User: What surface does this 65-residue minibinder cover on its target, a DUF6314 family protein from Frankiaceae?

Target: MTQPSEQAPSDGYAAAAFVRLEGTWVLHRTISGIGTMEGEAVFGKLPSGVLRYREEGNLHLHSGYSGPAFREYYYLLEGNFIRVTFADVPPGERTFVNLRPERGDGDTFAAGGVHHCGPDVHSATYHFADESLAIMVEVRGPETNYTVHSVLTRRSNPADCLSSARHREMRGRAA

Starting binder: FSLDENTKFVPAIFMIKLKELTPETVEEMVSKYIEKKGLGDYDVLAVIGQFEGDFLRLYLKLRKK

Computed backbone of the complex, before any changes:
């Protein structure tokens, strides 16, 4: 009668998804009804094992505005979770979403999370594949209703140096 | 080399919703900022955005003429 009937699914999914992130990715983003962004994203490993995420690219709005843009996060592996936190404070202090990856088709993983930002709700879905990372964020609030679809595809190893030079130019020369 | 002595990064903050962002609104905001802060000696090299929720936070990269 004493069988471990509460055996959870393998909790290695978060670690498996997390280990795929490090490196340089080509970014394409669509912001429904508003515009697009194309650029590059880098997950850089810190000595602590935290990944620092930085994206840089060119934003192109339907209004005709065009210009360089960036965003940063920290990604932390915490047991069965990948915690994504804002980068304006030290890692782990301000959570965007806390992801619990579950196995998808083949070698993929999926996770979702919700972030409340004032009256707005951000509902995020992450799909981790070997050569791609897809992130869908639905933003809903009293005056806000749009979807951000970001697709990152892995950049081949030999070109990383040249890509870094472009990223410095897009961020400006102060960095 | 990232900067020479005639270039500066101004962490001057303009917060604007993405859906309200147009070339005209940015040009107006930047021109007013340059005039208000007495930065007429500078050329604007770039207007750089940082995503922050529904907003874009704008920064200036300037170069002294």
């Amino acid at each position: 009668m004493t069988q471990p009937s509460e055996q959870a699914p393998s909790d290695g999914y978060a670690a498996a998804a997390f280990v795929r992130l490090e490196g340089t990715w080509v970014l394409h983003r669509t912001i429904s009804g508003i515009g697009t962004m194309e650029g590059e994203a880098v997950f850089g490993k810190l000595p602590s094992g935290v990944l620092r995420y930085r994206e840089e690219g060119n934003l192109h709005l339907h209004s005709g505005y065009s210009g360089p843009a960036f965003r940063e996060y920290y990604y932390l592996l915490e047991g069965n979770f990948i915690r994504v936190t804002f980068a304006d404070v030290p890692p782990g202090e301000r959570t965007f979403v806390n992801l619990r990856p579950e196995r998808g088709d083949g070698d993929t993983f999926a996770a979702g999370g919700v972030h409340h930002c004032g009256p707005d709700v951000h509902s995020a879905t992450y799909h981790f594949a070997d050569e791609s990372l897809a992130i869908m964020v639905e933003v809903r609030g009293p005056e806000t209703n749009y979807t951000v679809h970001s697709v990152l595809t892995r950049r081949s190893n030999p070109a990383d140096c040249l890509s870094s030079a472009r990223h410095r130019e897009m961020r400006g020369r102060a960095a | 080399f990232s900067l020479d002595e005639n270039t500066k990064f101004v962490p001057a903050i303009f917060m604007i919703k993405l859906k309200e962002l147009t070339p005209e609104t940015v040009e107006e905001m930047v021109s007013k900022y340059i005039e208000k802060k007495g930065l007429g000696d500078y050329d604007v090299l770039a207007v750089i955005g940082q995503f922050e929720g529904d907003f874009l936070r704008l920064y200036l990269k300037l170069r002294k003429k």

Expert: It covers mostly strands. The binder pairs its backbone with target Pro68 and Phe70, and rests side chains on a hydrophobic patch that includes target Met37, Leu59, Leu61 and Tyr65. All structures and binding outcomes here are computed predictions, not measurements.

User: The first step gives the binder phenylalanine in place of Leu18, phenylalanine in place of Gln50 and leucine in place of Lys61. Leu18 grazes target Ile31, Ile34, Leu59 and Leu61, Gln50 lies against target Phe70, and Lys61 has no steady partner. Favourable or unfavourable?

Expert: Strongly unfavourable, by prediction. No reliable bound arrangement emerges, and no single mutation can be blamed. The start remains the running best.

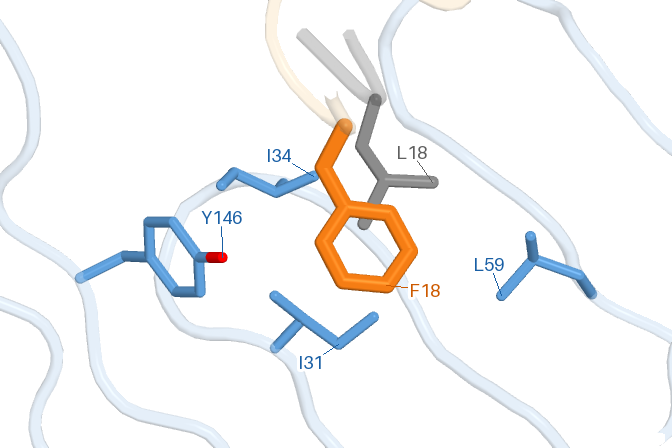
Phenylalanine (orange) in place of binder Leu18 (gray), with target Ile31, Ile34, Leu59 and Tyr146 (blue). Throughout, dashed lines are the polar contacts of just the one model drawn; a bond that most other predictions lack is treated as absent in the text.

User: Next come aspartate in place of Thr7, glutamine in place of Lys19 and glutamate in place of Gln50. Thr7 lacks lasting contacts, Lys19 hydrogen-bonds to target Glu143's backbone, and Gln50 meets target Phe70. Is binding more or less avid?

Expert: More avid, the prediction suggests, so all three carry forward in the running best. Gln19 rests on target Ile34, Glu50 keeps the Phe70 contact, and Asp7 finds no partner. Which mutation helps is unresolved.

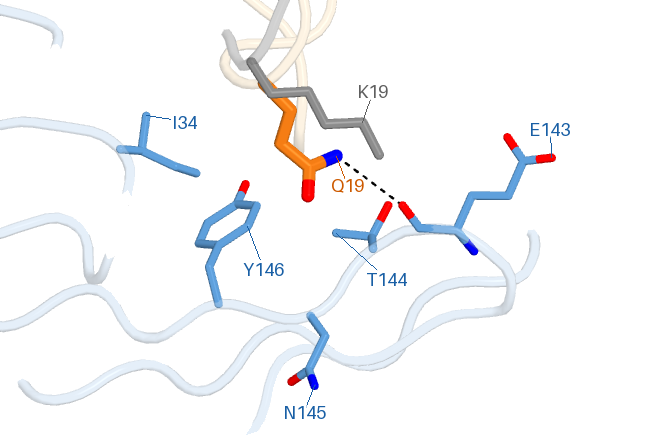
Glutamine in place of Lys19, with target Ile34, Glu143 and Thr144.

User: Leu21 sits against target Leu61 and Tyr65, its backbone hydrogen-bonded to Ser63. What would you anticipate from isoleucine in its place?

Expert: Essentially no change in predicted binding, and leucine stays. Isoleucine keeps all three contacts, probably because it is similarly sized and hydrophobic.

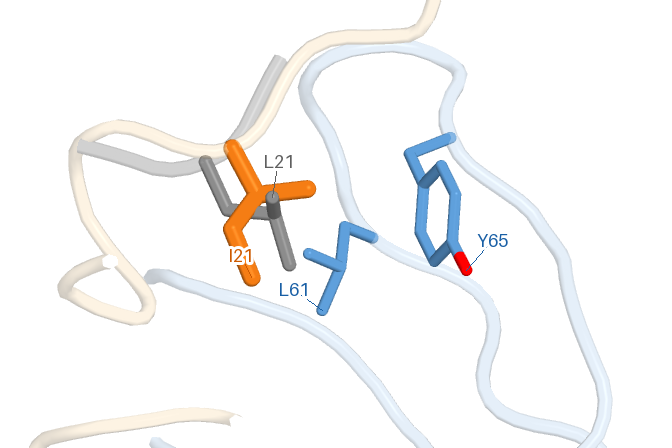
Isoleucine in place of Leu21, with target Leu61 and Tyr65.

User: Take arginine in place of Leu18, methionine in place of Ile48 and phenylalanine in place of Lys61. Leu18 skims the hydrophobic patch, Ile48 touches target Pro68 and Phe70, and Lys61 now forms a salt bridge with target Glu169. True or false: recognition would suffer?

Expert: True, it is predicted to suffer badly, with no dependable placement of the binder. A charge beside hydrophobic residues or the missing salt bridge might contribute, but neither is isolated.

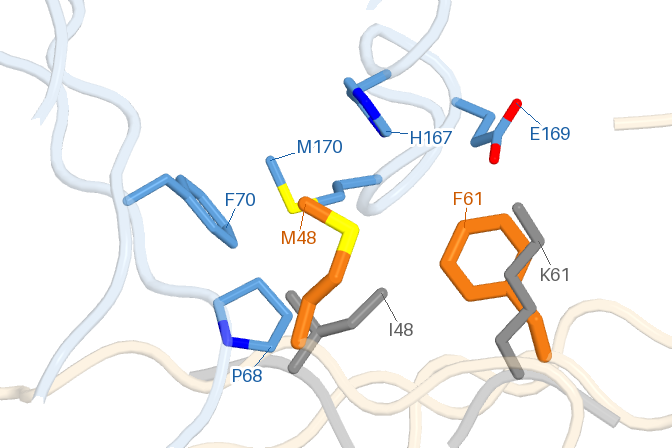
Methionine in place of Ile48 and phenylalanine in place of Lys61, overlaid on the earlier pose, with target Pro68, Phe70 and Glu169.

User: Asp54 hydrogen-bonds to target His122, near the like charge of Asp120. Is glutamate in its place favourable or unfavourable?

Expert: Neither; it looks neutral in the prediction, so aspartate stays. Glutamate trades the hydrogen bond for contact with target Tyr146, and any repulsion from Asp120 presumably persists.

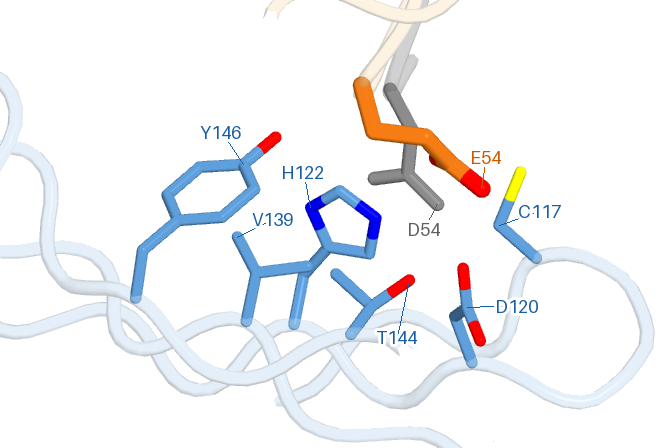
Glutamate in place of Asp54, with target Asp120, His122 and Tyr146.

User: Now consider glutamine in place of Ser2, glutamate in place of Leu21 and phenylalanine in place of Gly49. Ser2 has no regular partner, Leu21 covers target Leu61 and Tyr65, and Gly49 pairs with the backbone of target Pro68 and Phe70. More or less avid?

Expert: Far less avid, as modelled, with no trustworthy complex. Charge on the hydrophobic patch and crowding at the paired strand are both plausible causes.

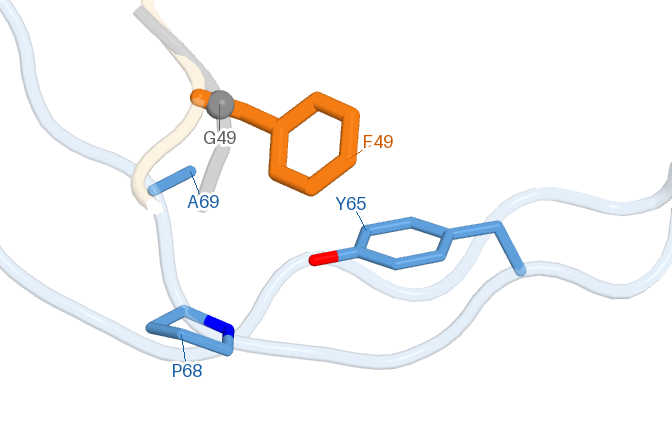
Phenylalanine in place of Gly49, with target Tyr65, Pro68 and Ala69.

User: Glu50 lies against target Phe70. What would you expect from isoleucine in its place?

Expert: A large predicted decline. Isoleucine still touches Phe70, so the contacts do not explain it. This position may prefer a polar side chain.

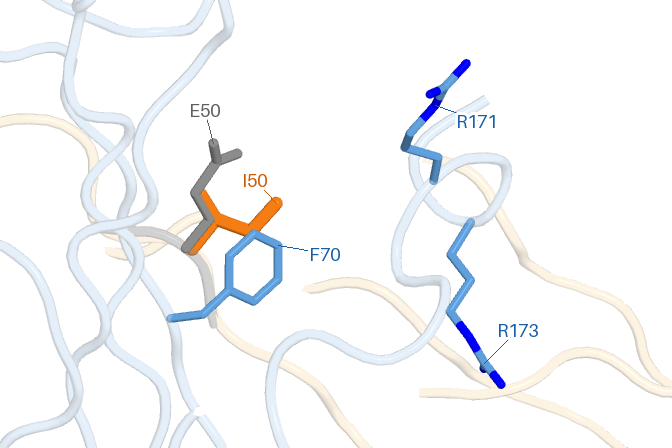
Isoleucine in place of Glu50, with target Phe70, Arg171 and Arg173.

User: Phe51 nestles among target Met37, Leu59, Ala69 and Arg71 and pairs with Phe70's backbone. True or false: tyrosine in its place would impair recognition?

Expert: True, predicted recognition weakens. Tyrosine keeps the backbone pairing and Met37, but exchanges the other contacts for target Arg29 and Ile31. Its hydroxyl may fit the original niche poorly.

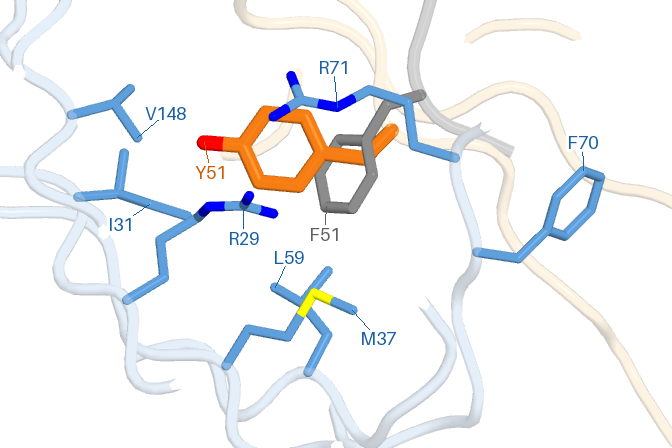
Tyrosine in place of Phe51, with target Arg29, Ile31 and Met37.

User: Leu18 brushes target Ile31, Ile34, Leu59 and Leu61. Is valine in its place favourable or unfavourable?

Expert: Unfavourable, as computed. The shorter valine no longer reaches Leu59, suggesting that even light contact matters here.

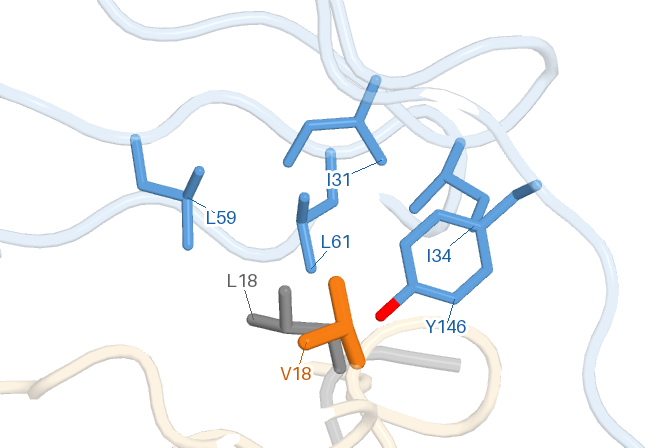
Valine in place of Leu18, with target Ile31, Ile34, Leu59 and Leu61.

User: This step puts glutamine in place of Leu21, leucine in place of Pro23 and leucine in place of Phe51. On the target, Leu21 covers Leu61 and Tyr65, Pro23 meets Gly64 and Tyr65, and Phe51 fills the niche by Met37. More or less avid?

Expert: Much less avid, by prediction. Binder positions 21 to 23 lose their steady contacts, and Leu51 retains only target Arg71 and the backbone pairing. Binder Lys17, Leu18 and Gln19 gain target Asp120, Leu61 and Thr144 respectively, apparently too little to replace the lost packing.

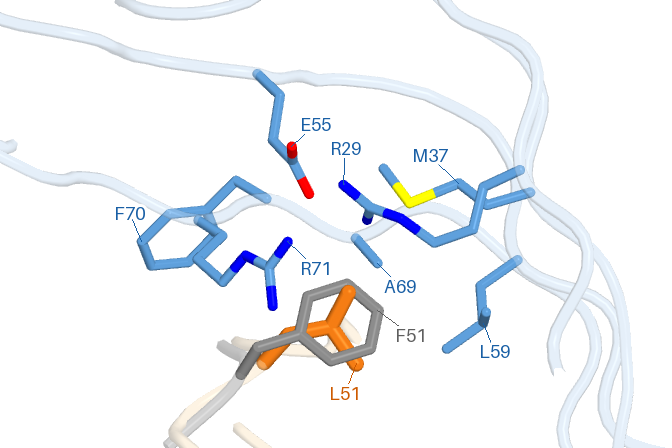
Leucine in place of Phe51, with target Met37, Phe70 and Arg71.

User: Gly49 makes backbone hydrogen bonds with target Pro68 and Phe70. What do you anticipate from valine in its place?

Expert: A decline in predicted binding. The bonds survive, valine adds contacts with target Leu59, Tyr65 and Ala69, and binder Leu18 settles against target Ile31 and Ile34. Despite the extra contact, a side chain here probably crowds the paired strands.

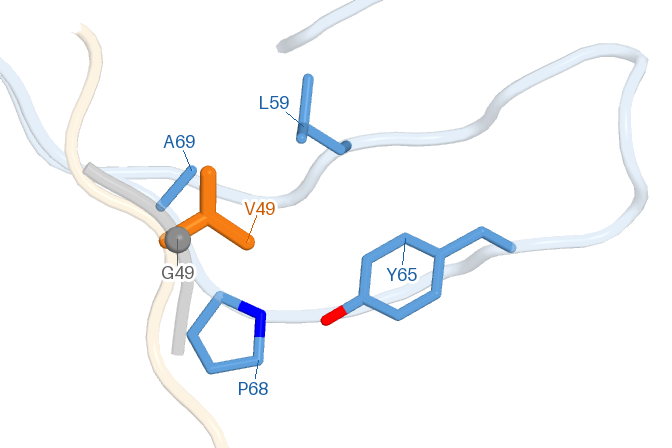
Valine in place of Gly49, with target Leu59, Tyr65 and Ala69.

User: Leu18 touches the hydrophobic patch lightly. True or false: phenylalanine in its place, alone, would leave recognition steady?

Expert: False; recognition is predicted to weaken. The ring presses on target Ile31 and Ile34 but leaves Leu59 and Leu61. Since valine also fares worse, leucine's size and shape seem to matter.

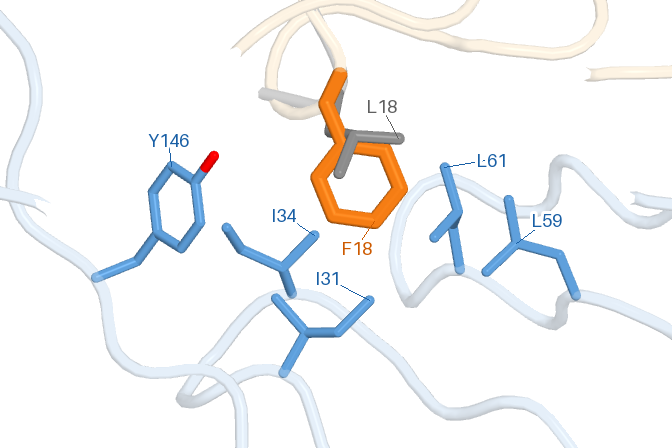
Phenylalanine in place of Leu18, with target Ile31, Ile34, Leu59 and Leu61.

User: Consider methionine in place of Leu3, leucine in place of Gly53 and glutamate in place of Asp54. Leu3 has no steady partner, Gly53 grazes target His122 and Tyr146, and Asp54 hydrogen-bonds to His122 near target Asp120. Favourable or unfavourable?

Expert: Neither; predicted binding is about level, and none is kept. Leu53 reaches target Phe96, His122, Val137 and Val148, with a backbone hydrogen bond to Tyr146. Glu54 keeps the His122 bond and lies against target Asp120 and Val139. However, binder Phe51 leaves target Met37, Leu59 and Ala69 for Arg29 and Ile31, which may cancel the gains.

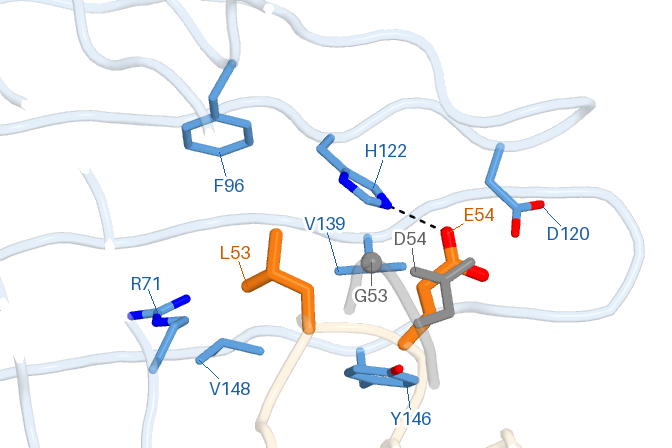
Leucine in place of Gly53 and glutamate in place of Asp54, with target Phe96, Asp120 and His122.

User: With tryptophan in place of Phe51, which contacts target Met37, Leu59, Ala69 and Arg71, is binding more or less avid?

Expert: Less avid, as modelled. Tryptophan keeps the backbone pairing and adds target Arg29 and Ile31, but loses Ala69, as tyrosine does. The niche seems best matched to phenylalanine.

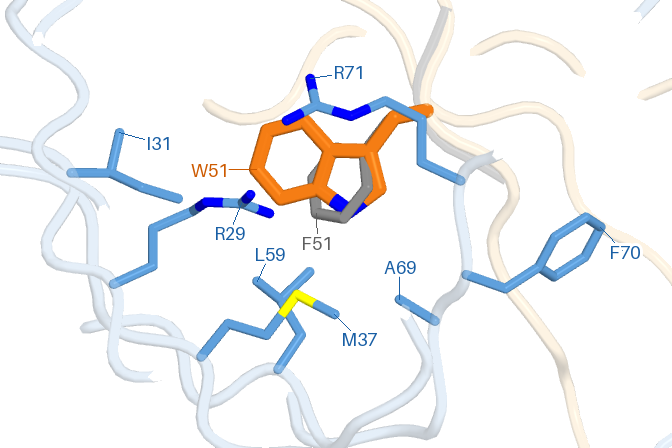
Tryptophan in place of Phe51, with target Arg29, Ile31, Met37 and Ala69.

User: What would you expect from just glutamine in place of Leu21, which rests on target Leu61 and Tyr65 and bonds to Ser63?

Expert: A steep predicted decline. Only the backbone bond to Ser63 remains. Since isoleucine is tolerated, hydrophobic packing is probably what this position supplies.

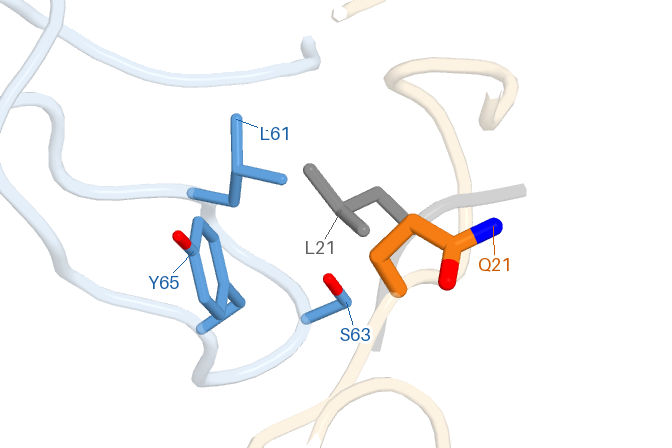
Glutamine in place of Leu21, with target Leu61, Ser63 and Tyr65.

User: Take tyrosine in place of Phe9, alanine in place of Pro23 and serine in place of Glu52. Phe9 lacks stable contacts, Pro23 meets target Gly64 and Tyr65, and Glu52 is near the like-charged target Asp88. True or false: recognition would be impaired?

Expert: True, according to the prediction. Ala23 only skims proline's partners, while Tyr9 and Ser52 make no lasting contact. Reduced packing may outweigh any relief of repulsion, though the effects cannot be separated.

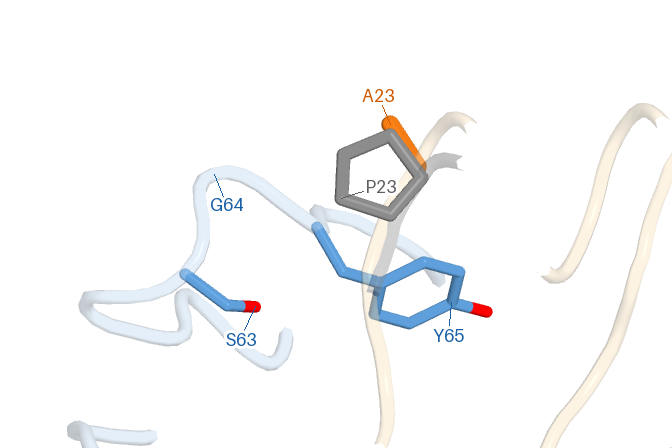
Alanine in place of Pro23, with target Ser63, Gly64 and Tyr65.

User: Val10 sits in a loop without steady target contact. Is threonine in its place favourable or unfavourable?

Expert: Favourable, by prediction, and it joins the running best. Thr10 has no target partner either, though binder Asp54 gains a hydrogen bond to target Thr144. Any benefit is probably indirect.

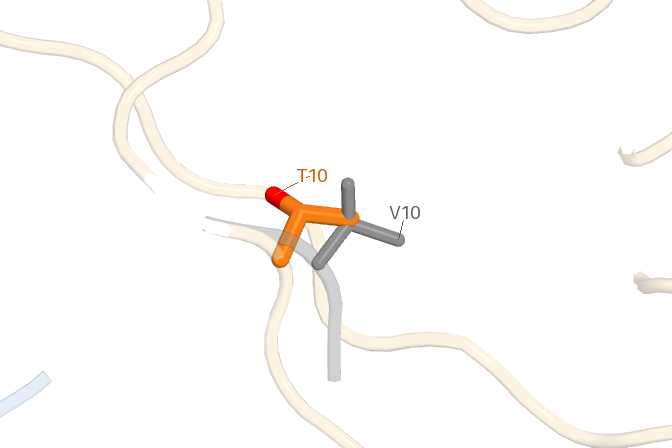
Threonine in place of Val10, with no target residue near enough to draw.

User: Which design is best overall?

Expert: The one with aspartate in place of Thr7, threonine in place of Val10, glutamine in place of Lys19 and glutamate in place of Gln50. It is predicted to bind better than the start, with a confidently modelled interface.

Its sequence: FSLDENDKFTPAIFMIKLQELTPETVEEMVSKYIEKKGLGDYDVLAVIGEFEGDFLRLYLKLRKK

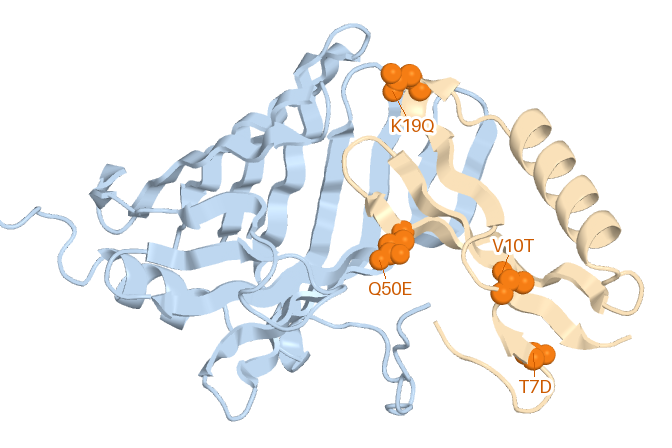
The final complex, with the target pale blue, the binder pale orange and changed side chains as orange spheres.

User: What does this target want from a binder?

Expert: The predictions favour a strand paired with target Pro68 and Phe70, carrying glycine at binder position 49, a polar residue such as glutamate at 50, and phenylalanine at 51 for the niche by target Met37, Leu59 and Ala69. They also favour leucine at binder position 18, leucine or isoleucine at 21 over target Leu61 and Tyr65, and probably proline at 23. Away from the interface, threonine is preferred to valine at 10.

They argue against a polar residue at 21, bulk at 49, isoleucine at 50, and resizing 18 or 51, even where a larger side chain touches more of the target.